# Side-chain swaps in a minibinder for a bacterial CHRD domain-containing protein

The target is a bacterial CHRD domain-containing protein.

Target sequence: MRTMIKLIALSGLILALGPGLQDAAFADLETYTATLSGAQEVPPAATPATGTASIVVDTDLLEGYWNLSFSGLTGSQTGAHFHNAPSGINGGVVFGLPLGSPVNGVWTMTAVQYGELAAGNIYVNVHSTTFAGGEIRGQFTLDSVVEAESESFGAVKSLFR

Starting minibinder: KISKKELKKQTRKFIRMVPEIIKNMIKMMKGQSPEMAKKIFENNMDFIKKLADRFYEKYIKDL

Predicted starting complex, target first:
């Protein structure tokens, strides 16, 4: 039985197939991050406020576990959303976030919304009484991928011992 | 009824998701005040518990 040397054979197969196996469409988990600033708002907002956000995506279920934190708003927060538009353009709301910082939650996205996220066309922003259209904004960009593994007999067997 | 193959696949995905959430949680905590970092930690631990509960309900309860 040559299954015991599968790791060596799999390494050789991966090298032979090259970068084509790293297509994002095969990814099991993807992490997107955004850095929020006033300069990214349209029009730009003059503010010391900053923030960070992330989404960990299960690409089979299209469920994104997201986090948002921010500080230094020049007015009281009035809202936070995910929006659909490229950098430099304002877009419509695709998901509403609770008030507060830090906050987290789950976004169950459509296939179209996931395509927009992967294309860099989803942004997060935070609204305040000073900047009703948004005080700080950041586009989500792909930060890391945990690729789907080919199931091997050894790996599957270890889950059920 | 879920097949044995599908159960193993879903168990593998669950096991991989928790470490990625933890990695992301740590990244989000960096540079934060102690109060903010504690809140981020608590929020993400609560979410991991919810993921575990959902996994139990969907794949384990009726085994």
């Amino acid at each position: 039985m040559r299954t015991m040397i599968k790791l060596i054979a799999l390494s050789g197969l991966i090298l032979a197939l090259g970068p084509g196996l790293q297509d994002a469409a095969f990814a099991d988990l993807e992490t997107y991050t955004a850095t929020l600033s006033g300069a990214q708002e349209v029009p730009p907002a003059a503010t010391p406020a900053t923030g960070t956000a992330s989404i960990v995506v299960d690409t089979d279920l299209l469920e994104g576990y997201w986090n948002l934190s921010f500080s230094g708003l020049t007015g009281s927060q009035t809202g936070a959303h995910f929006h659909n538009a490229p950098s430099g353009i304002n877009g419509g709301v695709v998901f509403g976030l609770p008030l507060g910082s830090p906050v987290n939650g789950v976004w169950t996205m459509t296939a179209v919304q996931y395509g927009e996220l992967a294309a860099g066309n989803i942004y997060v922003n935070v609204h305040s009484t000073t900047f009703a259209g948004g005080e700080i904004r950041g586009q989500f960009t792909l930060d890391s991928v945990v690729e789907a593994e080919s199931e091997s007999f050894g790996a599957v067997k270890s889950l059920f011992r | 009824k879920i097949s044995k193959k599908e159960l193993k696949k879903q168990t593998r995905k669950f096991i991989r998701m928790v470490p990625e959430i933890i990695k992301n949680m740590i990244k989000m905590m960096k540079g934060q005040s102690p109060e903010m970092a504690k809140k981020i930690f608590e929020n993400n631990m609560d979410f991991i518990k919810k993921l575990a509960d959902r996994f139990y309900e969907k794949y384990i309860k009726d085994l």

All structures and outcomes here are computed predictions, not measurements.

Trial 1. The first swap is E to Q at position 20, in the binder's first helix, where the glutamate hydrogen-bonds to target T31 and S144 and rests against V56 and V146. The change is predicted to be strongly advantageous. Glutamine keeps both valine contacts, though neither hydrogen bond. The likely benefit is shedding a negative charge beside greasy side chains on an acidic target. Q20 is carried forward.

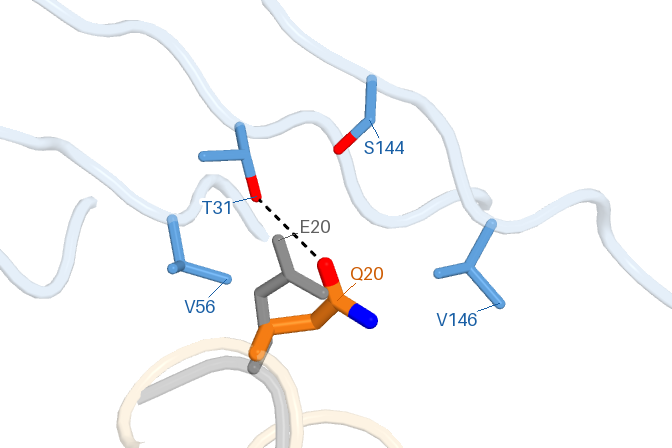
E to Q at position 20, with the old binder overlaid on the new pose, shows the old side chain in gray, the new in orange, and target T31, V56, S144 and V146 in blue. Dashes in these pictures mark polar contacts in a single prediction; the description keeps to bonds found in a majority of the models.

Trial 2. Three swaps come together: R to Y at position 16, I to L at 40 and L to F at 51. R16 bonds to the target's E147 backbone and pairs with E149, I40 touches target S69 and P102, and L51 meets target Y65. Against the best design so far, the set is predicted to be damaging. Y16 finds target F26, V146, E151 and V156, L40 keeps only P102, and F51 stays on Y65. Binder N43 also loses a hydrogen bond to target N104, but no single swap can be blamed.

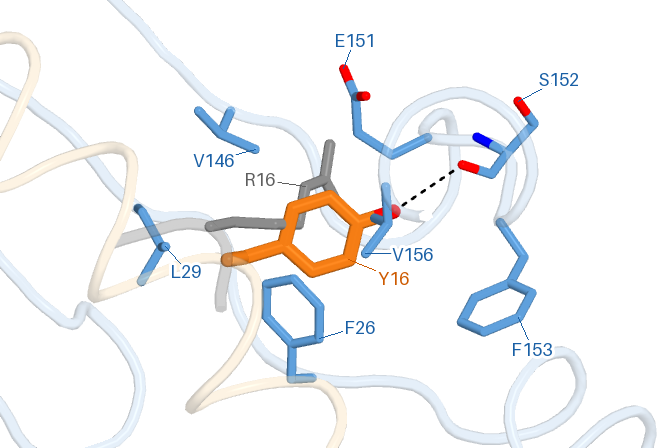
R to Y at position 16, near target F26, V146, E151 and V156.

Trial 3. Next are R to W at position 12, K to I at 39 and F to I at 47. R12 contacts target L21 and F26, K39 lies against target P102, and F47 covers target Y65, N104 and G105. The predicted effect is severely damaging. W12 reaches target V156, I39 keeps P102, and I47 meets Y65, N67 and N104. The binder shifts and Q20 leaves target V56, perhaps reflecting a poorer overall fit.

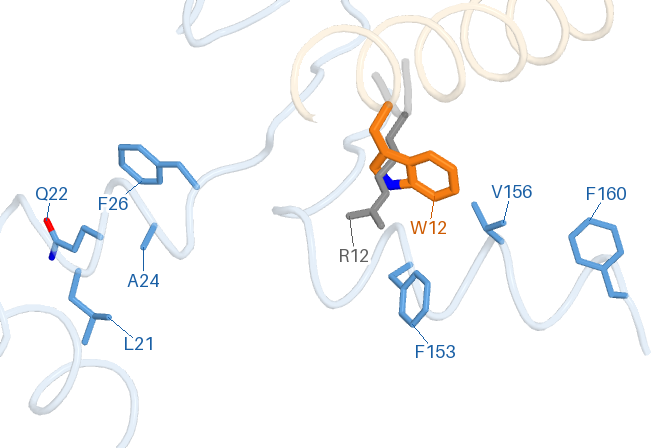
R to W at position 12, near target L21, F26 and V156.

Trial 4. This trial combines K to A at position 4, K to W at 23 and I to L at 40. K4 has no lasting partner, K23 hydrogen-bonds to target S144, and I40 touches target S69 and P102. Together they are predicted to be very damaging. Neither A4 nor W23 holds on to the target, and L40 retains only P102. Either lost contact could matter.

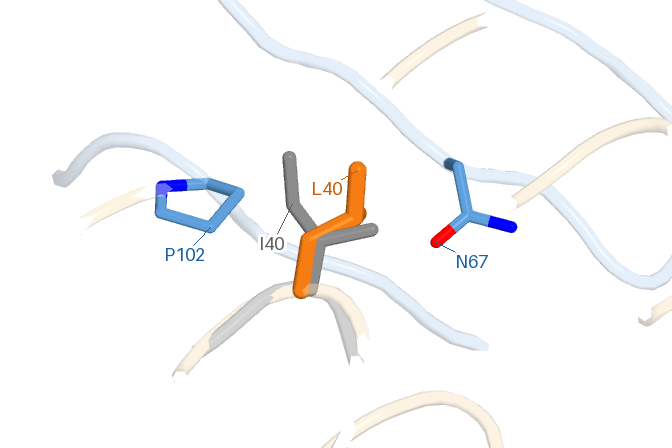
I to L at position 40, near target N67 and P102, with the old binder overlaid on the new pose.

Trial 5. A lone swap, F to H at position 47, replaces the second-helix ring that lies on target Y65, N104 and G105. It is predicted to be highly damaging. Histidine reaches Y65, W66 and N104, while the binder moves and its I40 leaves target P102. A polar ring probably suits the surface of Y65 less well than a hydrocarbon does.

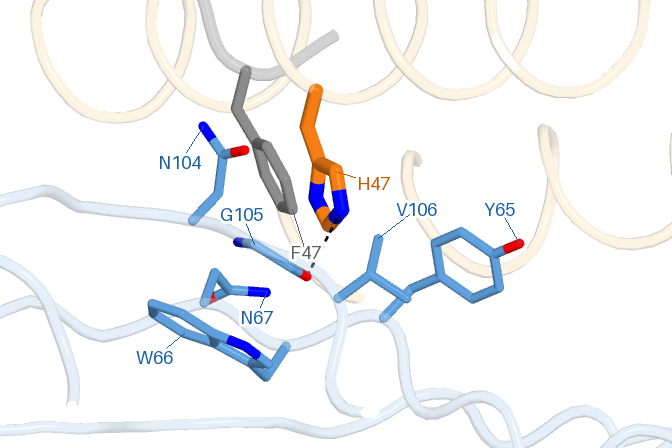
F to H at position 47, near target Y65, W66 and N104.

Trial 6. R to Y at position 12 changes the arginine that bonds to the target's L21 backbone and leans on F26. The swap is predicted to be damaging. Tyrosine settles instead against target L17, A148, E149 and E151. Those new contacts may not repay the lost hydrogen bond and positive charge.

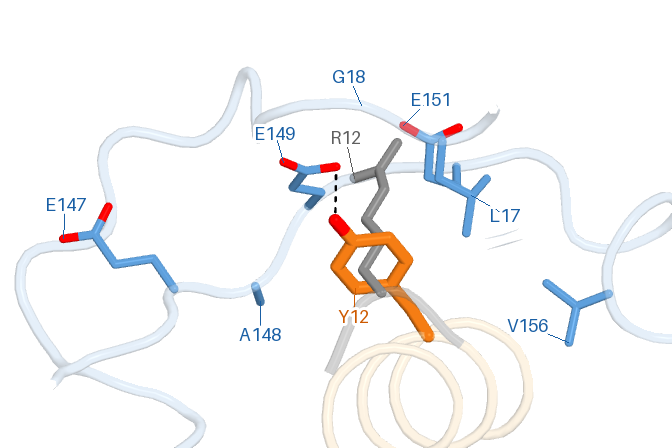
R to Y at position 12, near target L17, A148, E149 and E151.

Trial 7. K to Y at position 23 replaces the lysine that hydrogen-bonds to target S144. This is predicted to be severely damaging. Like the earlier tryptophan, tyrosine finds no stable partner, and binder R16 loses its bond to the target's E147 backbone. Lysine plausibly supplies both a flexible hydrogen-bond donor and a welcome charge near target D143.

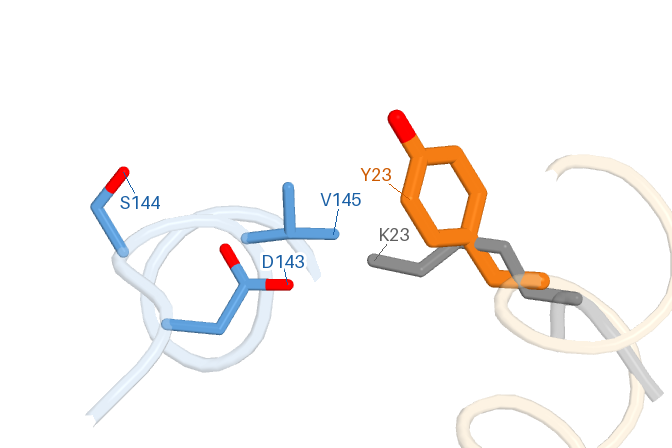
K to Y at position 23, near target D143, S144 and V145.

Trial 8. N to L at position 43 alters a second-helix residue that touches target P102 and hydrogen-bonds to N104 through both side chain and backbone. The change is predicted to be very damaging. Leucine lies along target P102, V103 and N104, but both bonds disappear and the binder shifts. This strand edge seems to need a polar partner, which leucine cannot be.

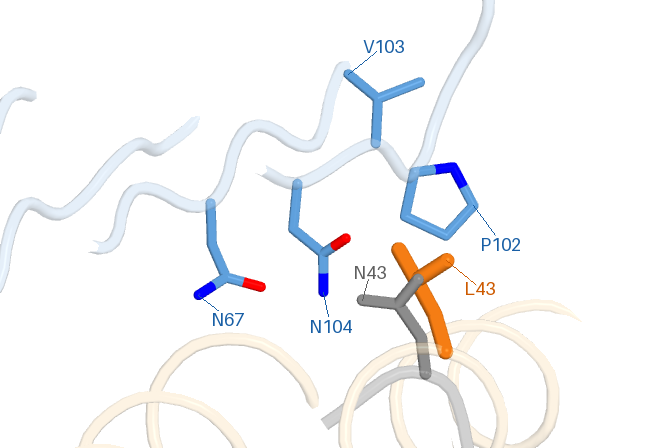
N to L at position 43, near target P102, V103 and N104.

Trial 9. R to N at position 54 swaps out an arginine that forms a salt bridge with target E63. The predicted result is strongly damaging. Asparagine makes no lasting contact, probably because it is short and uncharged. On the other helix, binder K9 also loses its salt bridge to target D60.

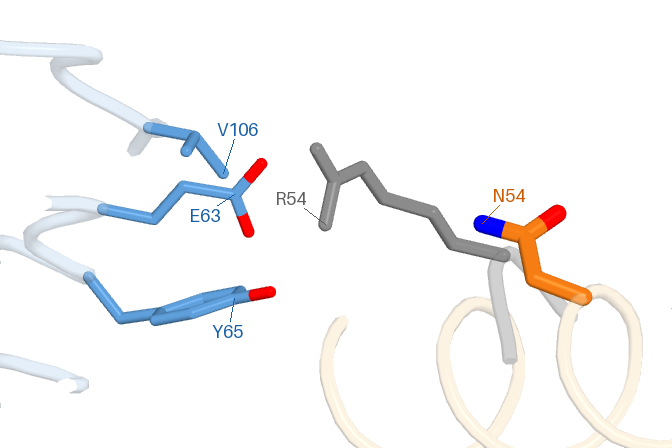
R to N at position 54, near target E63, Y65 and V106.

Trial 10. R to E at position 16 reverses the charge of a residue engaging the target's E147 backbone and E149. The swap is predicted to be tolerated, with essentially no change, and is not kept. Glutamate only grazes target A27, L29 and V146. The arginine's contacts thus look dispensable, perhaps because the target's tail is flexible.

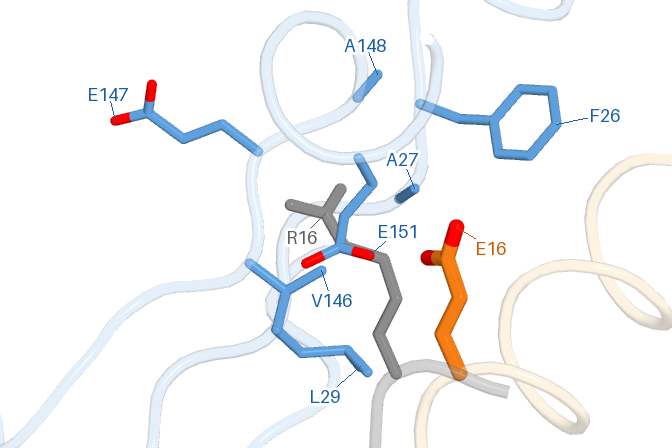
R to E at position 16, near target A27, L29, V146 and E147.

Trial 11. K to E at position 23 is another charge reversal, at the lysine bonded to target S144. It is predicted to be severely damaging. The model cannot place the binder reliably, so no new contacts can be read. Repulsion from target D143 may compound the loss of the lysine.

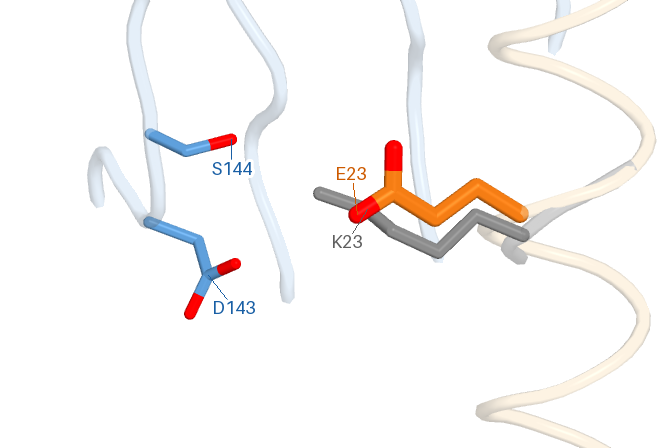
K to E at position 23, near target D143 and S144.

Trial 12. Three first-helix lysines change: K to M at position 5, K to D at 9 and K to Y at 23. K5 has no regular contact, K9 pairs with target D60, and K23 bonds to target S144. The combination is predicted to be highly damaging, and its binding position is uncertain. Y23 was already costly alone, so the other two swaps cannot be judged.

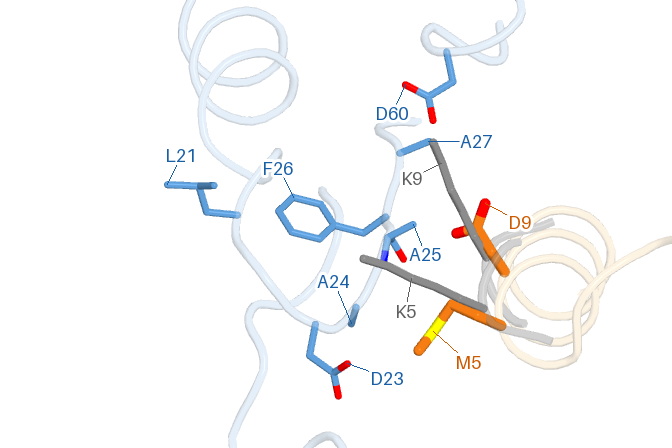
K to D at position 9 and K to M at 5, near target D23, F26 and D60.

Trial 13. The swaps are N to M at position 24, K to F at 39 and N to M at 43. N24 hydrogen-bonds to target S54, K39 touches target P102, and N43 contacts P102 and bonds to N104. This trio is predicted to be very damaging, and no trustworthy complex emerges. Losing the polar side chain at 43 echoes trial 8, though the other swaps may contribute.

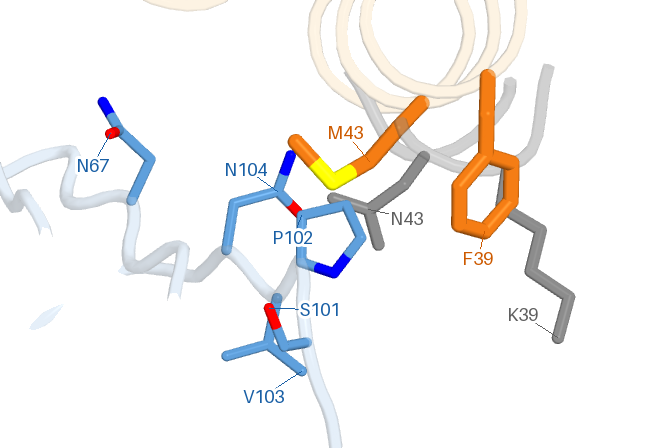
N to M at position 43 and K to F at 39, near target P102, V103 and N104.

Trial 14. F to L at position 47 returns to the ring covering target Y65, N104 and G105. The swap is predicted to be advantageous. Leucine keeps Y65 and N104 as the binder shifts, letting its R16 pair with target D28, M17 touch target L29 and Q20 bond to target S144. A smaller side chain that, unlike histidine, stays nonpolar may seat the helices better. L47 joins Q20 in the best design so far.

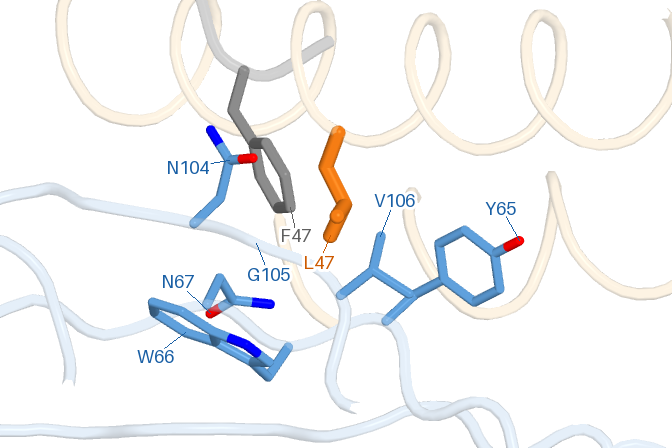
F to L at position 47, near target Y65, N104 and G105.

Trial 15. Q to K at position 10 changes a first-helix residue with no persistent target contact. It is predicted to be tolerated, making no real difference, and is dropped. Lysine finds no partner either, suggesting that extra positive charge does little where it engages nothing.

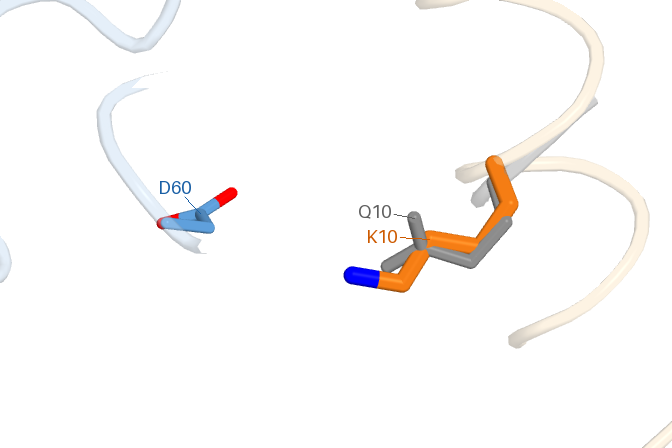
Q to K at position 10, shown with target D60.

Trial 16. Here the swaps are Q to I at position 20, N to H at 24 and K to L at 39. Q20 bonds to target T31 and S144 and touches V56 and V146, N24 bonds to target S54, and K39 meets target P102. The set is predicted to be tolerated, with no clear gain, and is not kept. I20 retains the valines and L39 the proline. H24 touches T31 and S54 and bonds to target D143, which loses its salt bridge to binder K27. Gains and losses may simply cancel.

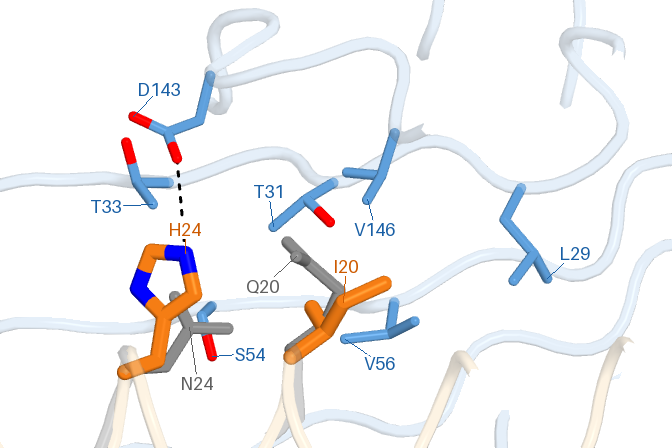
Q to I at position 20 and N to H at 24, near target T31, S54, V56 and D143, with the old binder overlaid on the new pose.

Trial 17. This trial makes P to K at position 19, L to A at 51 and K to R at 58. P19 has no steady partner, L51 touches target Y65, and K58 lies on target L61 while pairing with E63. The combination is predicted to be advantageous and is kept. K19 stays unengaged, while A51 and R58 preserve the old contacts. Binder N43 gains a bond to the target's N104 backbone. Removing a proline may steady the first helix, but the credit cannot be divided among the swaps.

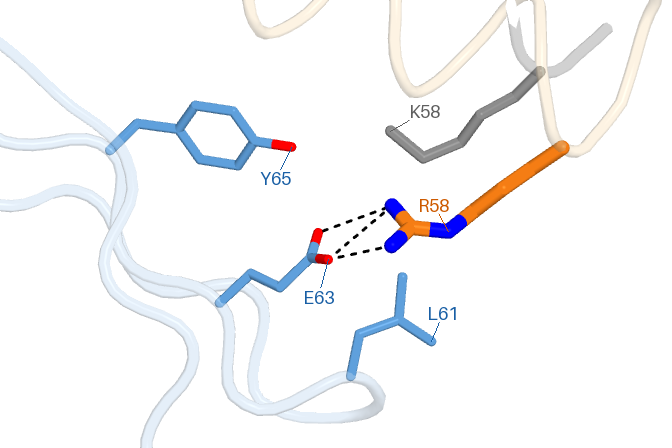
K to R at position 58, near target L61, E63 and Y65.

The best design overall carries K19, Q20, L47, A51 and R58. Its interface is modelled with confidence, and its predicted binding is far better than that of the starting design.

Final minibinder: KISKKELKKQTRKFIRMVKQIIKNMIKMMKGQSPEMAKKIFENNMDLIKKAADRFYERYIKDL

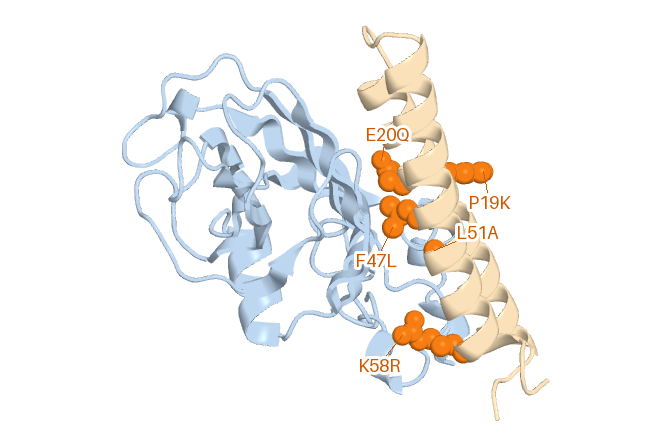
The final complex shows the target in pale blue, the binder in pale orange, and side chains changed from the start as orange spheres.

On the binder's first helix, the predictions favor an uncharged residue at position 20, against target V56 and V146, with glutamine the best supported. They also favor keeping R12 and especially K23, although neither is among the final model's main contacts. Binder K13 and K27 meet target aspartates and N24 bonds to target S54, but these were never tested alone. Positions 10 and 16 appear more forgiving.

On the second helix, the predictions favor polar N43 beside target N104, nonpolar leucine at 47 against target Y65, and long, positive R54 reaching target E63. A51 and R58 fit the same surface, with support only as part of a group. They disfavor glutamate at 20 or 23, aromatic rings at 12 or 23, a greasy side chain at 43, histidine at 47 and a short, neutral residue at 54.